# Side-chain changes in a nanobody against 7,8-dihydroneopterin aldolase

The starting design was a nanobody (VHH) modelled against a helical surface and nearby loops of bacterial 7,8-dihydroneopterin aldolase. All structures and binding effects described here were computed, and none was measured.

Target sequence: MDKVYVEGMRFYGYHGAFQEETKLGQRFYADVVMEIDTEQAGNTDDLDDTVNYAEVYEAAKEVLEGEPVKLVETLTARTASLILERFAIVDAVTVKVKKPDPPIPGHYDGVAVEIRRERGFEKK

Starting nanobody: EVQLVESGGGVVQPGRSLRLSCAASGFTFSDDFMHWVRQAPGKGLEWIGWIFDADWAKYNPSLKSLVTISRDDSTNTLYLQMNSLRAEDTAIYYCARVDASNRKPRLGFWGKGTLVTVSS

A model of the two together, with the target as the first chain:
């Protein structure tokens, strides 16, 4: 099982439950890890045999800079679902979305949600 | 095997509304983006929109004010509500889903379509 990483994507969005978040916006960071078989791409040197990293970025941007939602969990889950829809070669995807500067008191580096989804997952 | 069966088409007067249905089987409906596409006589395919759940759908900007896509996961049914129909909305309407078995995702599973004719 091989992994392809698109890390450190940075977006600005208006997601959140607090008025400060929905009016002023804030930064959101995203990391995406895709589980694919890289053997064919390594043998063919063909862009069609692997994931296009720019298209992964655009899929994440569509969610993270799209219509506001309340929960980071929603952003994370939607990014995972969209990647599986658009990149047939990806068997599973792990997405982590972080608010580095949430408007909540405390001494930490931010809050984050990480979600893994598999292709062909059956909802019971 | 994936099966998609559209229904609800017919002849309708301009300005009226119509709801189309798509019955789905052979896959886990609740875990899938579902699309509507149409083809007017002599024209190419026009994407209408997709839906993933009740709170997440996206529409062709040119059709956005005229259509609403919905789904009922308990009956595996996709719907297209069309309002204020015009003669230019005459088309065969298809529900579709991505065929992820190819290296490039494309709408590869289609119904046979249902014909909507808007005629005064």
């Amino acid at each position: 099982m091989d992994k392809v990483y698109v890390e450190g994507m940075r977006f600005y969005g208006y997601h959140g439950a607090f008025q400060e978040e929905t009016k002023l916006g804030q930064r959101f960071y995203a990391d995406v890890v895709m589980e694919i078989d890289t053997e064919q791409a390594g043998n063919t040197d063909d862009l069609d045999d692997t994931v296009n990293y720019a298209e992964v970025y655009e899929a994440a941007k569509e969610v993270l800079e799209g219509e506001p939602v309340k929960l980071v969990e929603t952003l994370t889950a939607r990014t995972a679902s969209l990647i599986l829809e658009r990149f047939a070669i990806v068997d599973a995807v792990t997405v982590k979305v972080k608010k580095p500067d949430p408007p909540i008191p405390g001494h930490y580096d931010g809050v984050a949600v990480e979600i893994r989804r598999e292709r062909g997952f059956e909802k019971k | 095997e994936v099966q998609l069966v559209e229904s609800g088409g017919g002849v309708v007067q301009p300005g009226r509304s119509l709801r189309l249905s798509c019955a789905a089987s052979g896959f886990t409906f609740s875990d899938d983006f579902m699309h509507w596409v149409r083809q007017a006589p002599g024209k190419g395919l026009e994407w209408i929109g997709w839906i993933f759940d009740a709170d997440w759908a996206k529409y062709n900007p040119s059709l956005k004010s005229l259509v609403t896509i919905s789904r009922d996961d308990s009956t595996n049914t996709l719907y297209l509500q069309m309002n204020s129909l015009r003669a230019e909305d005459t088309a065969i309407y298809y529900c579709a889903r991505v065929d992820a078995s190819n290296r490039k995702p494309r709408l590869g599973f289609w119904g046979k379509g249902t014909l909507v004719t808007v005629s005064s």

Numbering runs sequentially along each chain, without an antibody scheme.

All three binding loops reached the target. In CDR1, Phe33 lay against target Ser81, Leu82 and Glu85, while His35 hydrogen-bonded to that glutamate and Asp32 held a like charge near it. In CDR2, Phe52 touched target Ser81, Asp55 made a backbone hydrogen bond with target Arg78, and Trp56 rested on target Val63 and Arg78. In CDR3, Val98 and Pro105 met target Glu85 and Arg86, respectively, and Arg103 and Lys104 formed salt bridges with target Asp49 and Asp48.

Each variant was built on and compared with the best design so far, called the template.

## Thr28→Asn/Asp31→Tyr

Together, Thr28→Asn and Asp31→Tyr were predicted to destabilize the complex greatly. Neither original CDR1 residue had a steady target contact, and the variant could not be placed reliably, so the contacts did not explain the loss.

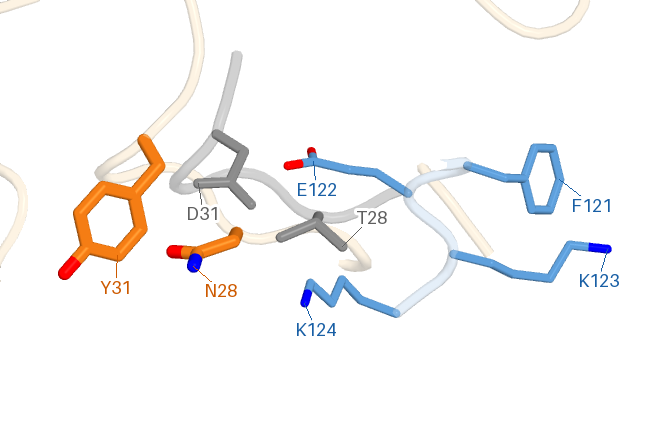
Asp31→Tyr/Thr28→Asn near target Phe121, Glu122, Lys123 and Lys124, with old side chains gray, new ones orange and target residues blue. These views use one predicted model apiece and draw its polar contacts as dashes; a bond that most other predictions lack is treated as absent in the text.

## Arg103→Ser

Arg103→Ser was predicted to destabilize the complex. The CDR3 arginine had lain against target Asp49 and paired with its charge. Serine's contacts were uncertain, but a short, neutral side chain cannot form that salt bridge, which probably accounted for the loss.

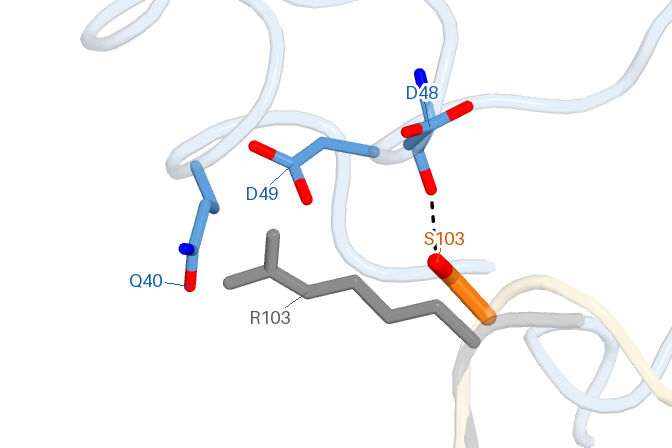
Arg103→Ser beside target Gln40, Asp48 and Asp49.

## Ser30→Ile/Trp56→Ala

A large destabilization was predicted for Ser30→Ile/Trp56→Ala. Ser30 in CDR1 had no lasting partner, whereas Trp56 in CDR2 had covered target Val63 and Arg78. No dependable pose emerged. Shrinking a broad indole ring to a methyl group was the likelier cause, although the two changes were not separated.

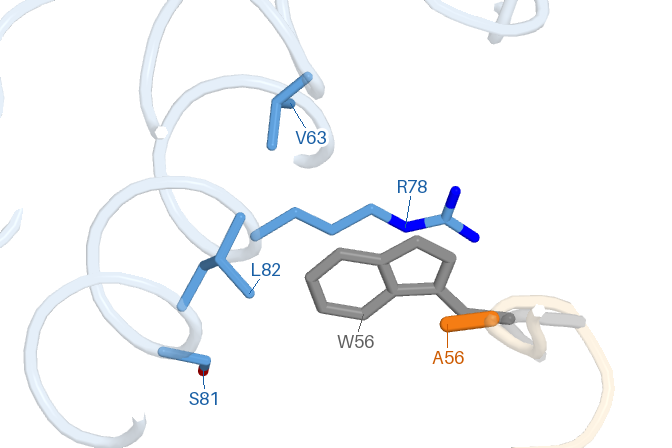
Trp56→Ala laid onto the template's pose, with target Val63, Arg78, Ser81 and Leu82.

## Phe33→Leu/Arg103→Lys/Pro105→Trp

The combination Phe33→Leu/Arg103→Lys/Pro105→Trp was predicted to destabilize the complex severely. It altered three contacts at once: the CDR1 ring on the target helix, the CDR3 salt bridge to target Asp49, and the CDR3 proline against target Arg86. Leucine stays hydrophobic and lysine stays positive, but both differ in shape from the originals, and tryptophan adds much bulk. With the binding geometry unresolved, no single change could be blamed.

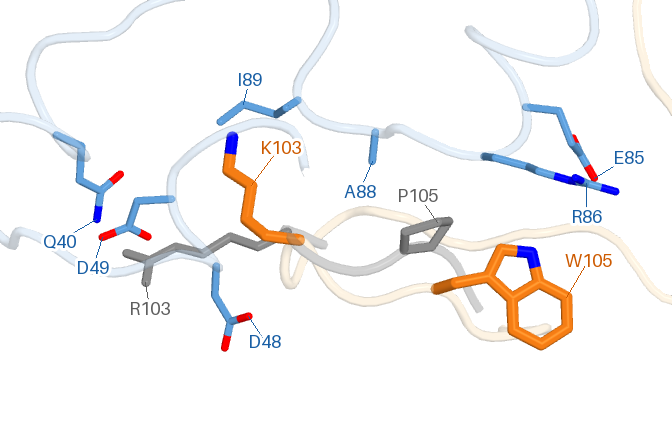
Arg103→Lys/Pro105→Trp laid onto the template's pose, near target Asp48, Asp49, Arg86 and Ala88.

## Asp31→Gln/Trp56→Asp/Lys104→Tyr

With Asp31→Gln/Trp56→Asp/Lys104→Tyr, the complex was predicted to be far less stable. Binder Asp31 had made no steady contact, but Trp56 had supplied a wide packing surface and Lys104 a salt bridge to target Asp48. The new contacts could not be assigned. Losing the ring, the positive charge or both may have outweighed any attraction between the new aspartate and target Arg78.

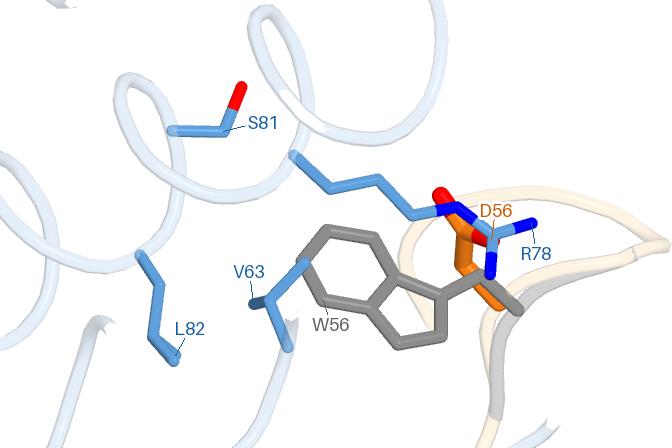
Trp56→Asp superimposed on the template's pose, with target Val63, Arg78, Ser81 and Leu82.

## Asp55→Ala

On its own, Asp55→Ala was predicted to destabilize the complex strongly. This CDR2 residue had made a backbone hydrogen bond with target Arg78, which does not readily explain such dependence on the side chain. The variant had no trustworthy pose, but the carboxylate may have shaped the loop or complemented the arginine's charge.

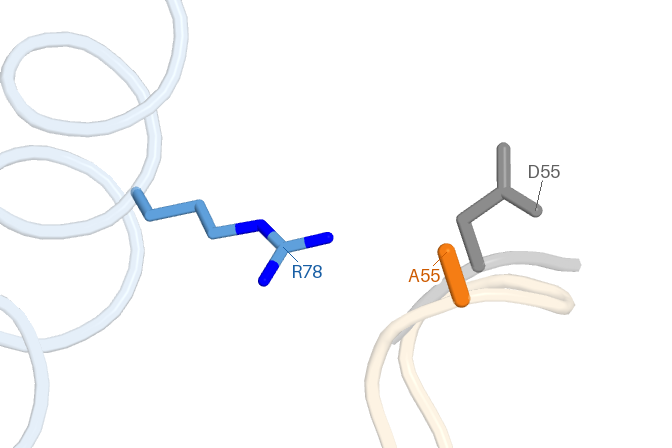
Asp55→Ala next to target Arg78.

## Phe33→Tyr/Arg103→Glu/Lys104→Arg

Phe33→Tyr/Arg103→Glu/Lys104→Arg brought a large predicted destabilization. The nanobody's placement became uncertain, but in the template's geometry Glu103 would face target Asp49, turning attraction into repulsion. Arg104 retained the charge that had paired with target Asp48, while Tyr33 added a hydroxyl to a ring packed against the helix. The charge reversal was a plausible cause, though it was not isolated.

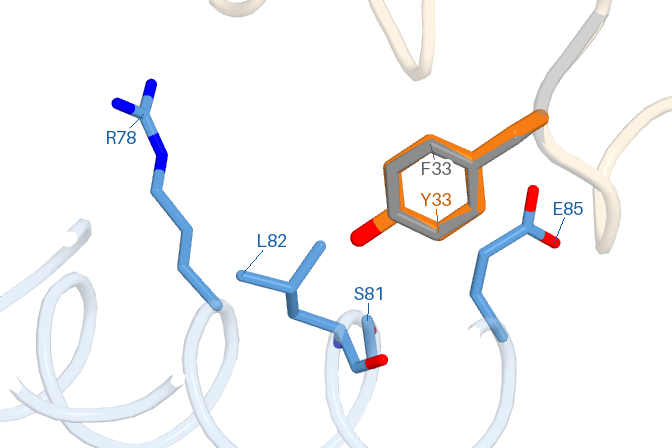
Phe33→Tyr laid onto the template's pose, with target Arg78, Ser81, Leu82 and Glu85.

## Val98→Tyr

The change Val98→Tyr was predicted to destabilize the complex. The compact CDR3 valine had sat against target Glu85. A much larger aromatic side chain may have crowded that spot, although no reliable structure was available to show a clash.

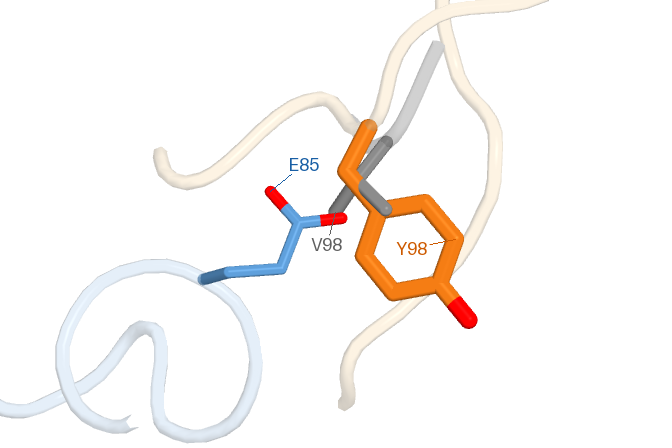
Val98→Tyr beside target Glu85.

## Lys104→Asp

For Lys104→Asp, the prediction was a less stable complex. The CDR3 lysine had both touched target Asp48 and formed a salt bridge with it. Where the aspartate settled was unclear, but it could not keep that pairing and would probably be repelled by the acidic target loop.

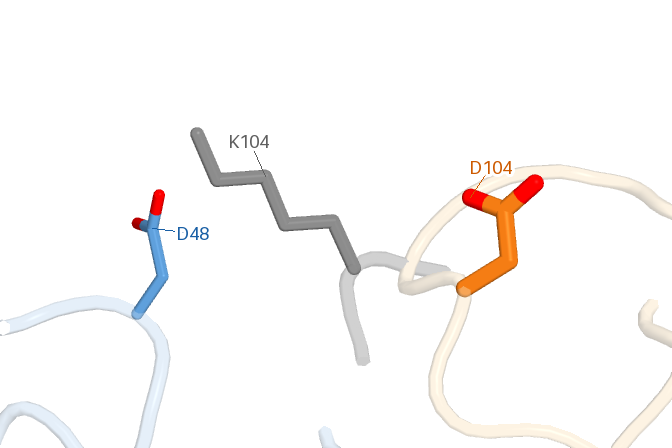
Lys104→Asp beside target Asp48.

## Asp31→Pro/Asp32→Ala/Phe33→Pro

Three adjacent changes, Asp31→Pro/Asp32→Ala/Phe33→Pro, were predicted to destabilize the complex greatly. Alanine removed a negative charge near target Glu85, which might help in itself. However, the variant also lost the ring that had covered target Ser81, Leu82 and Glu85, and two prolines could have distorted CDR1. No convincing pose was found to distinguish these effects.

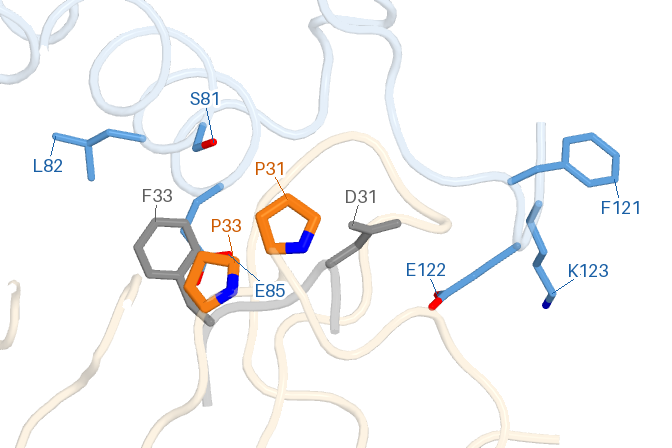
Phe33→Pro/Asp31→Pro with target Ser81, Leu82, Glu85 and Phe121 through Lys123.

## Thr28→Ala/Asp32→Glu/Phe33→Tyr

The predicted effect of Thr28→Ala/Asp32→Glu/Phe33→Tyr was strongly destabilizing. Binder Thr28 had no steady partner, and glutamate preserved the like charge that had sat near target Glu85. The new arrangement was undetermined. Both variants containing Tyr33 fared poorly, suggesting that its hydroxyl suited the helix contact badly, but each carried other changes.

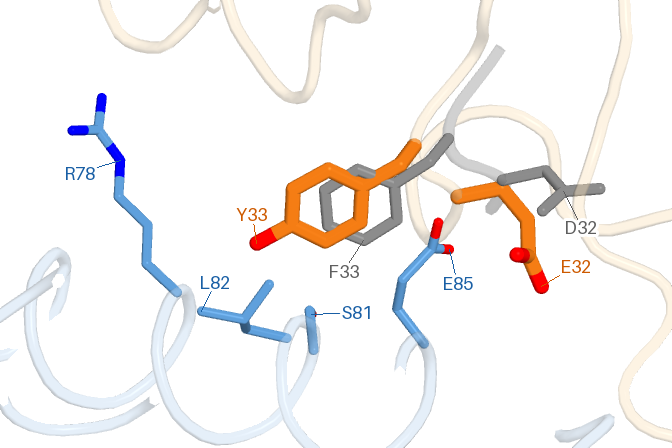
Phe33→Tyr/Asp32→Glu near target Arg78, Ser81, Leu82 and Glu85.

## Trp56→Tyr

Trp56→Tyr was predicted to destabilize the complex severely. Tyrosine is also aromatic, but it is smaller than tryptophan and ends in a polar hydroxyl. Although its contacts could not be established, this single change suggested that the surface formed by target Val63 and Arg78 needed the indole's size or shape. The starting design remained the template.

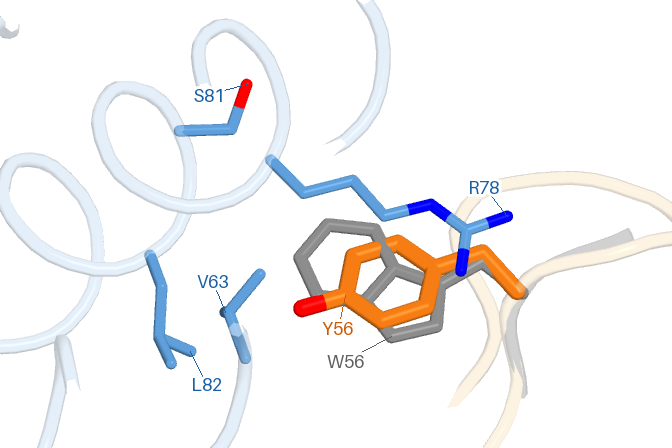
Trp56→Tyr superimposed on the template's pose, with target Val63, Arg78, Ser81 and Leu82.

## Ala100→His

Ala100→His was predicted to stabilize the complex, and this variant became the template. The CDR3 alanine had only grazed target Ala88 and Arg119. Histidine packed against both and against target Glu85, hydrogen-bonding to that glutamate's side chain and backbone. It also made hydrogen bonds with target Glu122, including a backbone bond.

An imidazole ring can fill space while donating and accepting hydrogen bonds, which probably suited this partly polar patch. The gain apparently outweighed a new close approach between the negative charges of binder Asp99 and target Glu122.

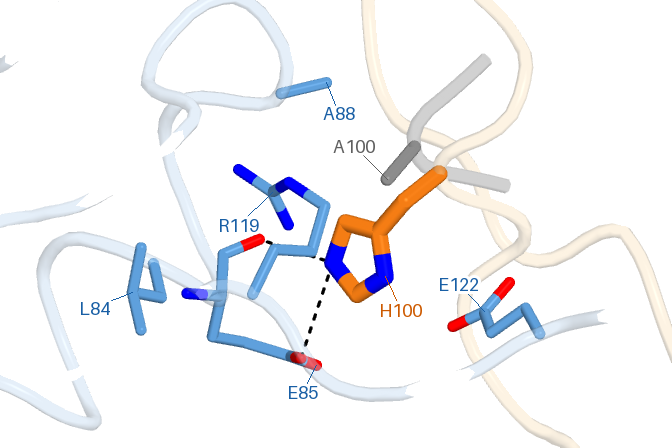
Ala100→His among target Leu84, Glu85, Ala88, Arg119 and Glu122.

## Phe33→Ile/His100→Tyr/Arg103→Asn

Against the new template, Phe33→Ile/His100→Tyr/Arg103→Asn was predicted to destabilize the complex greatly. It replaced the flat CDR1 ring with a branched side chain, exchanged the hydrogen-bonding imidazole for a longer phenol, and removed the charge paired with target Asp49. Any of these could have mattered, and the modelled pose was too uncertain to choose among them.

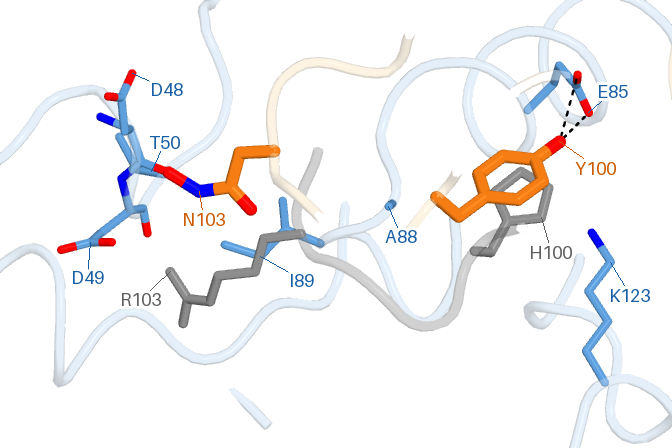
His100→Tyr/Arg103→Asn with target residues including Asp48, Asp49, Glu85 and Ala88.

## Arg97→Glu/Phe109→Arg

A large destabilization was predicted for Arg97→Glu/Phe109→Arg, both in CDR3. Arg97 had rested against target Glu122 in a salt bridge, whereas Glu97 paired with target Lys123. The faint contact at binder position 109 likewise moved from target Glu122 to Lys123.

Binder Asp99 no longer sat near target Glu122, but His100 lost hydrogen bonds to target Glu85 and Glu122. The replacement salt bridge thus seemed to come at the expense of the neighbouring network, and neither change was kept.

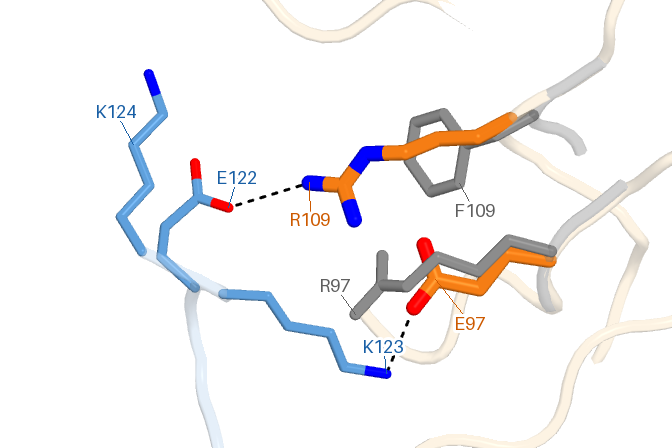
Arg97→Glu/Phe109→Arg beside target Glu122, Lys123 and Lys124.

## Asp32→His/Asn102→Gly

The pair Asp32→His/Asn102→Gly was predicted to stabilize the complex, and both changes were carried forward. His32 made no steady contact, but it removed the CDR1 negative charge near target Glu85. In CDR3, Gly102 only brushed target Ala88, as asparagine had.

Nearby, binder His100 gained a hydrogen bond to the backbone of target Leu84 and lost one to the side chain of target Glu85. Binder Arg97 stopped packing against target Glu122, and binder Asp99 no longer lay close to that charge. Reduced repulsion, glycine's backbone freedom or both could explain the gain.

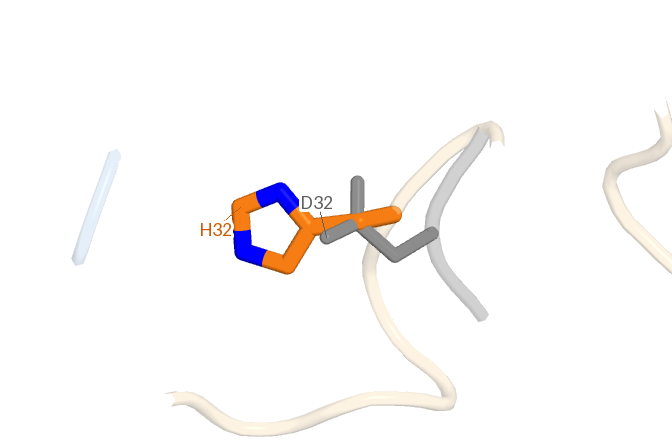
Asp32→His, with no target residue close enough to be drawn.

## Thr28→Ser/His35→Asn/Pro105→Ala

Thr28→Ser/His35→Asn/Pro105→Ala was predicted to stabilize the complex further, and all three changes were kept. In the template, binder Thr28 had hydrogen-bonded to target Glu122, and His35 to target Glu85. Neither replacement held a steady contact. In CDR3, Ala105 still lay against target Arg86 but lacked proline's contact with target Ala88, and binder Phe52 no longer packed against target Ser81.

These lost contacts did not explain the improvement. Smaller side chains may have let the loops settle more comfortably, but no change was tested alone.

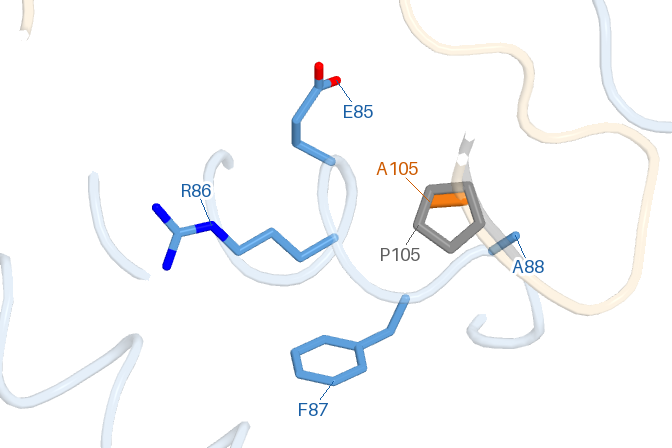
Pro105→Ala near target Glu85, Arg86, Phe87 and Ala88.

## The final design

The best design combined Thr28→Ser/Asp32→His/His35→Asn/Ala100→His/Asn102→Gly/Pro105→Ala. Its complex was predicted to be far more stable than the starting one, and its interface was modelled with confidence.

Final nanobody: EVQLVESGGGVVQPGRSLRLSCAASGFSFSDHFMNWVRQAPGKGLEWIGWIFDADWAKYNPSLKSLVTISRDDSTNTLYLQMNSLRAEDTAIYYCARVDHSGRKARLGFWGKGTLVTVSS

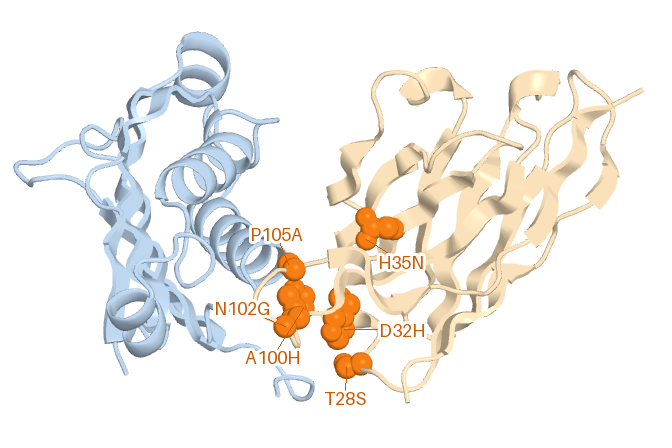
The whole final complex, with the target pale blue, the nanobody pale orange and side chains that differ from the start as orange spheres.

## What this target wants from a binder

The predictions favored aromatic packing on the target helix, with binder Phe33 against Ser81, Leu82 and Glu85, and binder Trp56 against Arg78 and Leu82 in the final model. Even tyrosine was a poor substitute at position 56, whereas the case for Phe33 rested on combined changes. Single changes supported keeping Asp55 by target Arg78 and compact Val98 by target Glu85.

In CDR3, the predictions favored positive side chains opposite target acids: Arg97 with Glu122, Arg103 with Asp49, and Lys104 with Asp48. They also favored histidine at binder position 100, which ended up packed against target Glu85, Ala88 and Arg119 and hydrogen-bonded to target Arg119 and the backbone of Leu84 and Glu85. A small alanine at position 105 sufficed against target Arg86.

The predictions argued against removing or reversing those positive charges, shrinking binder Trp56, or putting a bulky ring at position 98. Less directly, they discouraged an acid at binder position 32, a large residue at 105 and prolines in CDR1.